The starting design is an antibody Fv that finds no reliable placement on its target, a helix-turn-helix transcriptional regulator from Erysipelothrix. Every structure and binding outcome here is computed, not measured.

Target: MELKPLLSVVSDYVNDEIDRNNYTQRQFAKISGISQSTLVKIVSHDEKAGINSRSIDTLLKNTNTSLTELFEKYGEYK

Starting design: VH: QVQLQQSDAELVKPGASVKISCKASGYDITYYFVHWAKQKPEQGLEWIGYIRAYRGLIKYNEKFKGKATLTADKSSSTAYMQLNSLTSEDSAVYFCKRSNVTHWGQGTTLTVSS VL: DIQMTQSPASLSVSVGETVTITCRASENIKSPLAWYQQKQGKSPQLLVYAYKFLADGVPSRFSGSGSGTQYSLKINSLQSEDFGSYYCQHNHDDSWTFGGGTRLEIK

In silico complex, binder last:
């Protein structure tokens, strides 16, 4: 079993949260506490984008989840 | 601006079926969650279900299984809700709502009268 | 299923007063809660998303708060245009649950 890269896992989570909750990107930026420019990098699956760990920590905290939960749901290739 | 245009009010007899539409302009509504809600006169909102046809996702509130059928048509960018075996309890205003926007459709009034 | 109990069901108040409307969930909720305003004969309008953020164009006299099982909408210095019905809404696994509503009437 091979796990996806962290940024791919986070990207899948973020795209899913935006879609299922009817958010705009601007609204989700407010919810997650990350900048719109960082959010664009995440949702685009840009593996080369420089996303720092503080942004990921902020996102997880503000959306009440953990890397454990994200990898359980999004960690396997599909 | 994104707008959702619902079909006109309907007056129907008990036992009939009706199909209410929710049309998007300028984009393909099948890519989004489209939720439907019911509101009887002077009463609250009740969730019926959603459809996201692009991903083949449909979900119904248990109360509306067998009563409502949700579909969508890509070519016309229209979501539909069919209501079967109508009774006076189905008389209400019905709303559609798309994901990623803040506004709802304008509502479609259904009156079921003998 | 998560149930949302909204209170009060109706409230008669004067312009300039401050009101609080509450929604109580049957269990702790992790998913966002929204507040809607609905004028008679109109579709619902979003006021608050993710329990505490104001939608664009909503006056700052509205505020949302809450945690766990209890969430509130506060309206400071009521204006005449604020009368109507209010609903909380929760999204759990893409299933929506509405509170029973609060009718806010002029005294």

Binder residues are marked HC (heavy chain) or LC (light chain), and unmarked residues belong to the target. Numbering is sequential along each chain. The working design is the best so far, initially the starting design.

The first mutant combines HC N to I at position 100, HC V to I at 101 and LC P to Y at 32: predicted binding worsens. Neither design docks convincingly, so contacts cannot explain why.

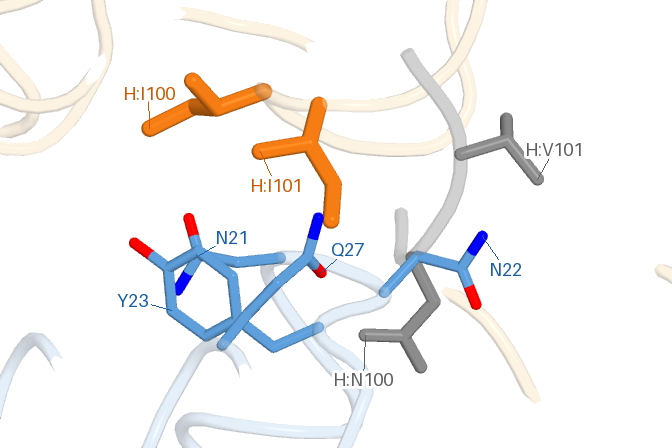
HC N to I at 100 and V to I at 101 near N21 and Y23, with old side chains gray (overlaid on the new pose), new ones orange and target residues blue. Dashes in these pictures mark polar contacts in a single prediction; only those that persist from model to model count as bonds in the text.

For HC S to G at position 99 and HC N to L at 100, the computed outcome is a wash. HC L100 rests against N21 and forms a backbone hydrogen bond with it, while HC G99 only grazes the target. The starting design stays.

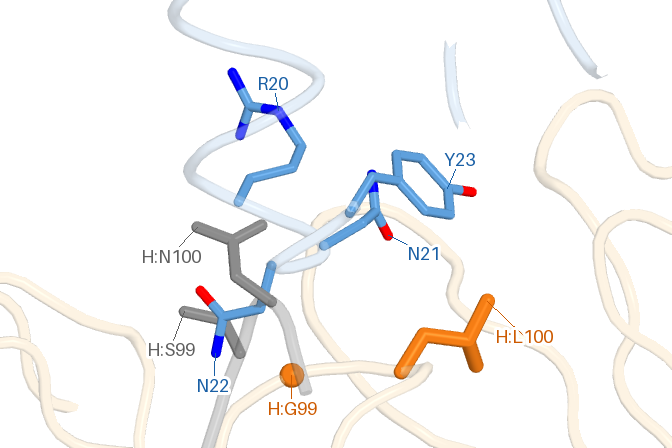
HC N to L at 100 and S to G at 99, overlaid near N21 and N22.

Introduce HC K to E at position 97, LC Y to Q at 49 and LC F to M at 53, and modelled binding declines. Two aromatic rings are lost, but without a dependable pose the cause is unclear.

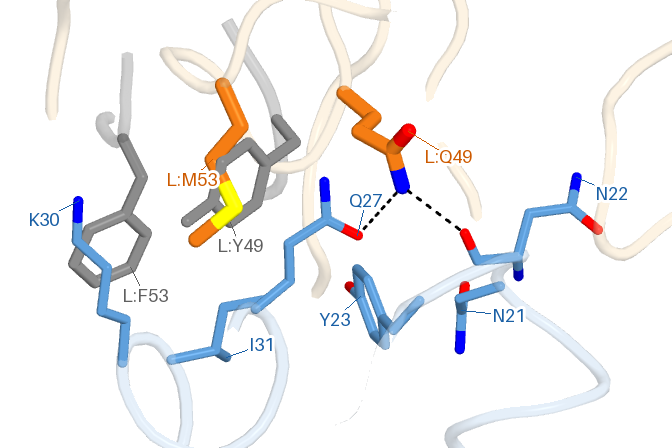
LC Y to Q at 49 and F to M at 53 near Y23, K30 and I31.

Together, HC F to Y at position 33, HC K to Q at 97 and HC S to G at 99 are predicted to enhance affinity. The binder now settles, with HC Y33 against D19 and R20. HC G99 brushes N22 and HC Q97 makes no lasting contact, so any help from them is probably indirect. This becomes the working design.

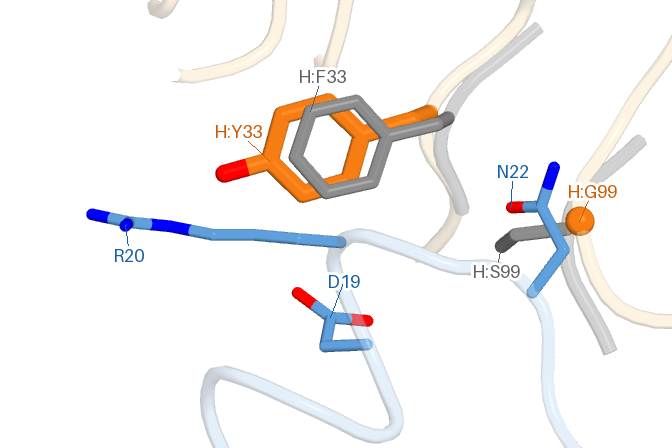
HC F to Y at 33 and S to G at 99 near D19, R20 and N22.

With LC K to R at position 30 and LC D to S at 94, predicted binding is stronger than in the working design. Arginine keeps lysine's salt bridge to E69 and adds a hydrogen bond to the N64 backbone, plausibly through its extra donors. LC S94 gives up a salt bridge to R20, which LC D93 takes over. Both mutations are kept.

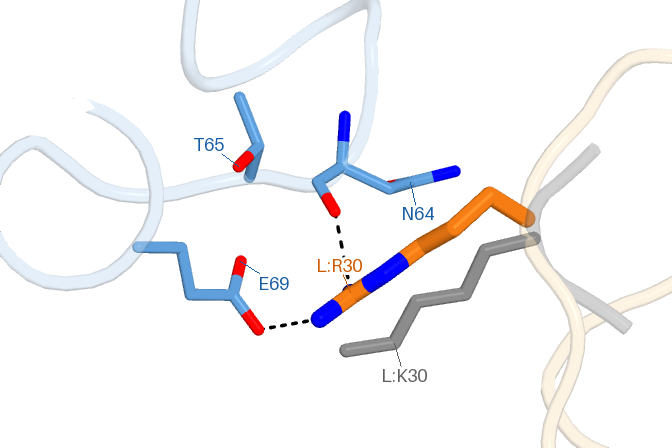
LC K to R at 30 near N64 and E69.

Next come HC R to K at position 52, HC V to I at 101 and LC P to R at 32: computed binding improves. HC K52 retains the D19 salt bridge, and the larger HC I101 reaches N22. Where proline lay against N21 and Y23, LC R32 pairs with E17 and hydrogen bonds to Y13 and the T63 backbone. LC N91 gains a backbone hydrogen bond with R20. These gains apparently outweigh placing a positive charge near R20 and losing the LC D93 bridge. All three mutations carry forward.

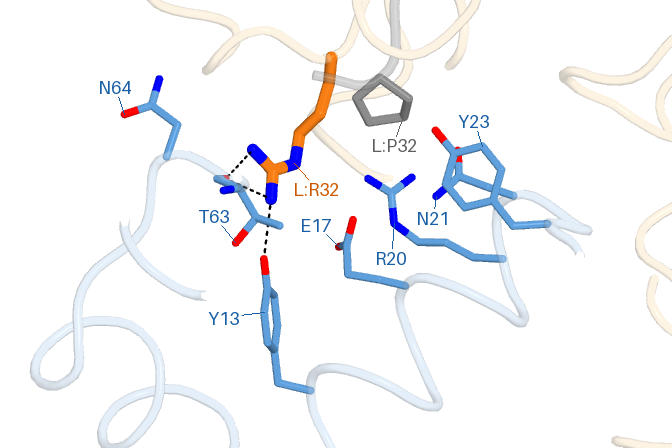
LC P to R at 32 near Y13, E17, R20 and T63.

The predicted outcome for HC G to V at position 99, LC A to Q at 50 and LC F to Y at 53 is a draw. Both LC positions still cover I31. New hydrogen bonds to N22, Q27 and N64 may merely offset the N22 contacts lost by HC Y32 and HC Y33. The working design is unchanged.

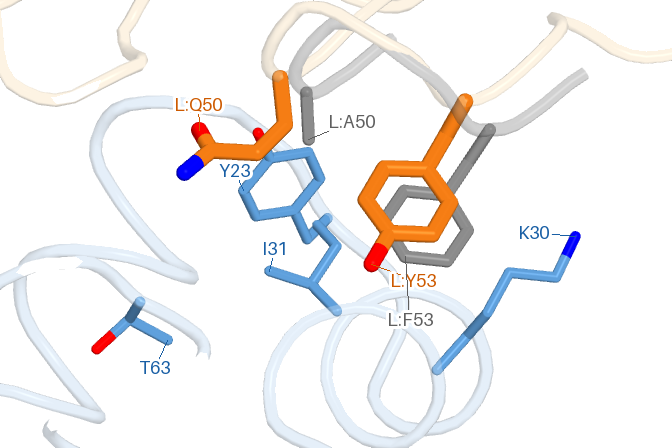
LC F to Y at 53 and A to Q at 50 near K30 and I31.

Introduce HC Y to F at positions 32 and 33 with LC R to S at 30, and modelled binding falls sharply. The phenylalanines keep some contacts, but serine, short and neutral, loses N64 and the E69 salt bridge. LC R32 also loses both hydrogen bonds, suggesting that this LC loop's grip loosens.

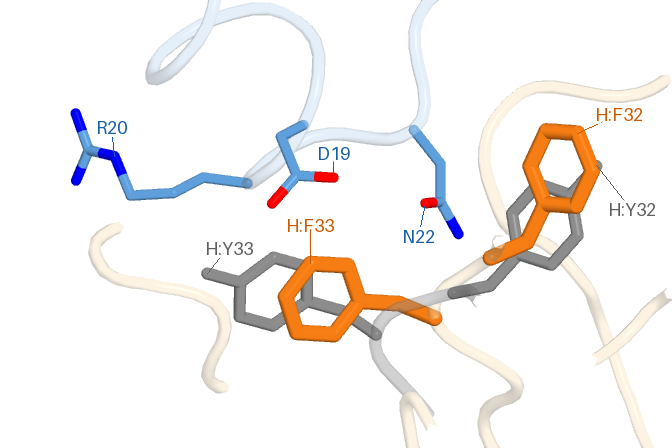
HC Y to F at 32 and 33 near D19, R20 and N22.

HC R to S at position 55, LC R to L at 30 and LC R to H at 32 are jointly predicted to reduce affinity. HC S55 loses only a glancing contact with D19. Leucine still meets N64 but cannot pair with E69, and histidine offers just a hydrogen bond to E17. The lost LC salt bridges are a likely cost.

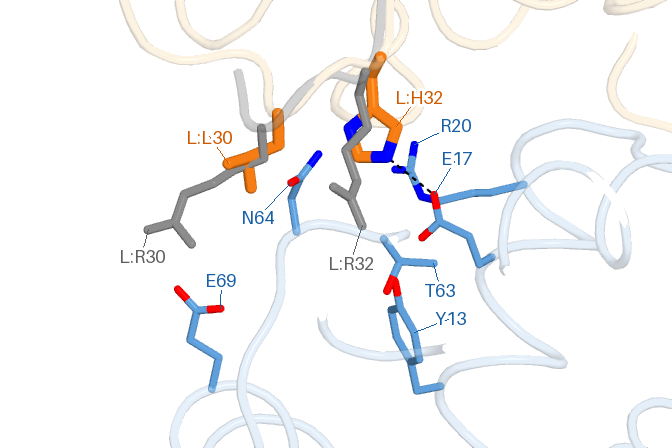
LC R to H at 32 and R to L at 30 near E17, N64 and E69.

With HC N to L at position 100, LC R to Y at 32 and LC W to V at 96, computed binding is far weaker. Tyrosine reproduces none of arginine's polar bonds, valine loses tryptophan's light touch on R20 and N21, and leucine only skims N21. HC Y32 and HC Y33 also let go of N22.

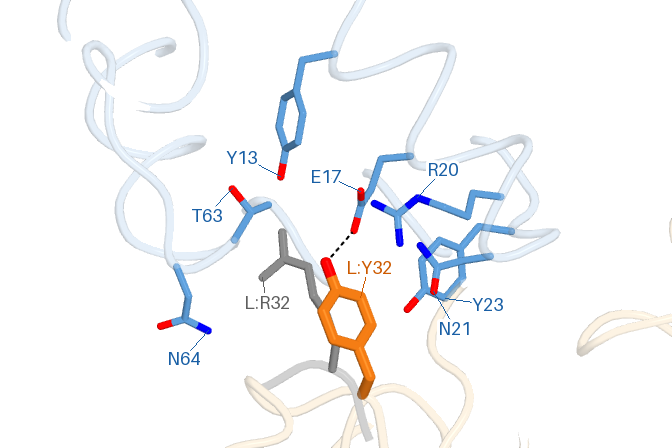
LC R to Y at 32 near Y13, E17 and R20.

Consider HC Y to F at position 33, HC K to Y at 52 and LC R to Y at 30: predicted binding worsens greatly. HC F33 preserves its predecessor's contacts, but the salt bridges to D19 and E69 vanish and the binder shifts. Neutral rings seem poor partners for these carboxylates.

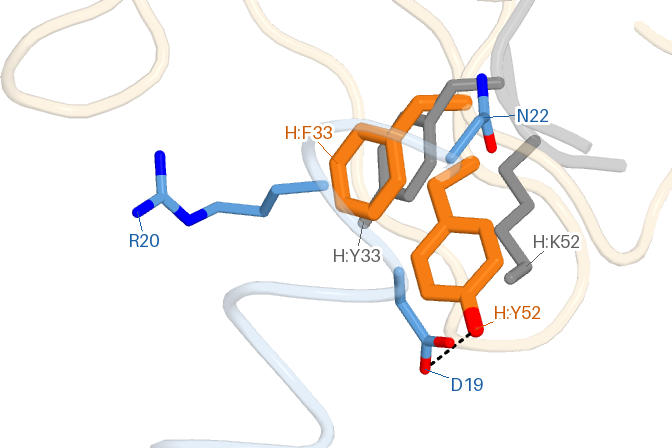
HC Y to F at 33 and K to Y at 52 near D19 and R20.

For LC R to W at position 32 and LC N to T at 91, the modelled outcome is a large loss. Tryptophan lies against Y23, I31 and T63 but forfeits arginine's polar network, while threonine drops a hydrogen bond to N21. The added packing apparently cannot compensate.

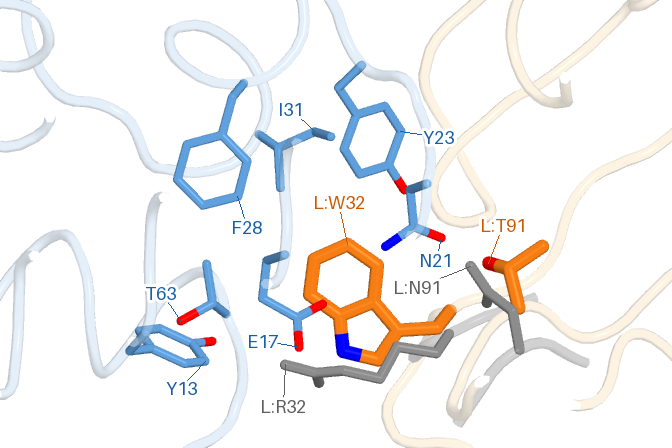
LC R to W at 32 and N to T at 91 near N21, Y23 and T63.

Introduce HC Y to S at position 54, HC N to L at 100 and HC T to G at 102, and predicted binding improves. HC L100 nestles against N21, which asparagine only grazed, and both it and HC I101 bond backbone to backbone with that residue. LC S31 gains a hydrogen bond to N64, although LC R32 loses its E17 bridge. HC position 54 stays out of steady contact. Earlier mutants with this leucine brought no gain, so glycine's flexibility may help seat the loop. This becomes the working design.

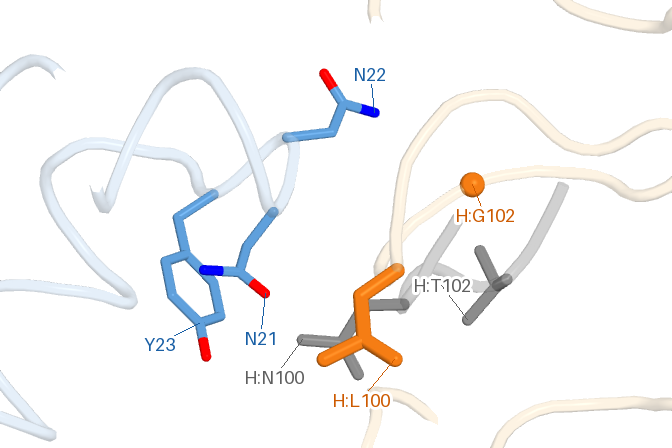
HC N to L at 100 and T to G at 102 near N21, N22 and Y23.

HC G to D at position 99, HC G to L at 102 and LC R to M at 30 are predicted to reduce affinity steeply. Both backbone bonds to N21 disappear, perhaps because replacing the glycines reshapes the loop. Methionine touches E69 but has no charge to pair with it.

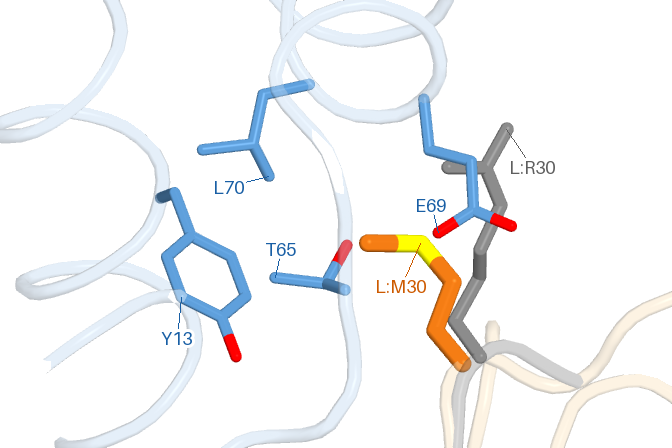
LC R to M at 30, overlaid near T65 and E69.

With LC F to D at position 53, LC D to E at 56 and LC W to Y at 96, expected binding is much weaker. Aspartate surrenders most of the ring's packing against K30 and I31, and glutamate, despite its charge, loses the R26 salt bridge. Tyrosine hydrogen bonds to R20 but no longer covers N21, whose backbone bonds to the HC also go.

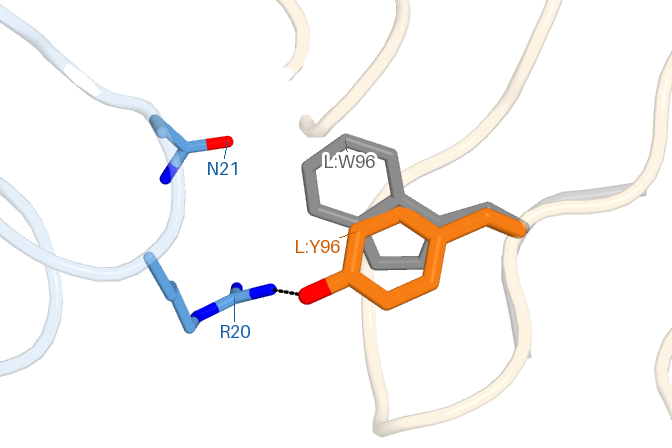
LC W to Y at 96 near R20 and N21.

Take HC K to F at position 52, LC R to K at 30 and LC R to Y at 32: computed binding worsens greatly. Lysine maintains the E69 bridge, so suspicion falls on the rings. HC F52 abandons D19, and LC Y32 keeps the bond to T63 but not to Y13.

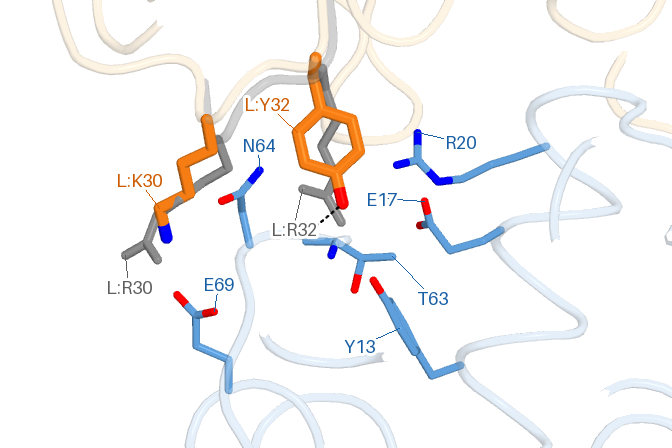
LC R to Y at 32 and R to K at 30 near Y13, T63 and E69.

The best design overall carries HC Y33, K52, S54, Q97, G99, L100, I101 and G102, with LC R30, R32 and S94. It has a confidently modelled interface and is predicted to bind far better than the start.

Final design: VH: QVQLQQSDAELVKPGASVKISCKASGYDITYYYVHWAKQKPEQGLEWIGYIKASRGLIKYNEKFKGKATLTADKSSSTAYMQLNSLTSEDSAVYFCQRGLIGHWGQGTTLTVSS VL: DIQMTQSPASLSVSVGETVTITCRASENIRSRLAWYQQKQGKSPQLLVYAYKFLADGVPSRFSGSGSGTQYSLKINSLQSEDFGSYYCQHNHDSSWTFGGGTRLEIK

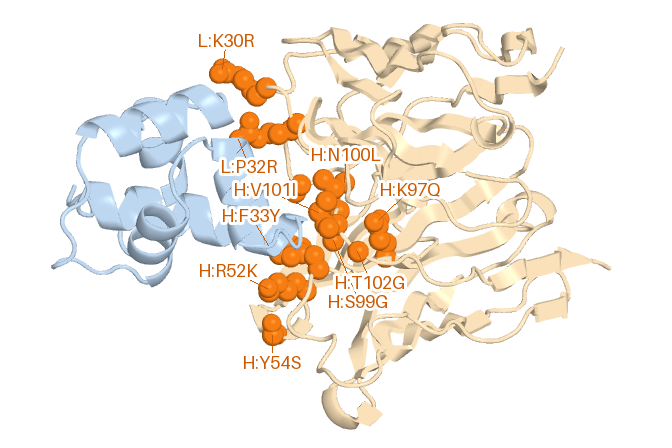
The final complex, with the target pale blue, the binder pale orange and mutated side chains as orange spheres.

The predictions favor positive side chains facing the target's acids: HC K52 and HC R55 toward D19 and D16 respectively, and arginine or perhaps lysine at LC position 30 toward E69. They also favor LC R32 bonding to Y13 and T63, and LC D56 opposite R26. At the center, HC L100 and HC I101 supply aliphatic packing and backbone bonds along N21 to Y23, flanked by glycines, while LC N91 hydrogen bonds to N21. Rings suit HC Y33 and LC W96 around R20, and LC Y49 and LC F53 around I31.

The predictions disfavor neutral replacements at HC position 52 and LC positions 30 and 32, an acid at LC position 53, and replacing both flanking glycines. Because every mutant combines mutations, each single-position preference remains an inference.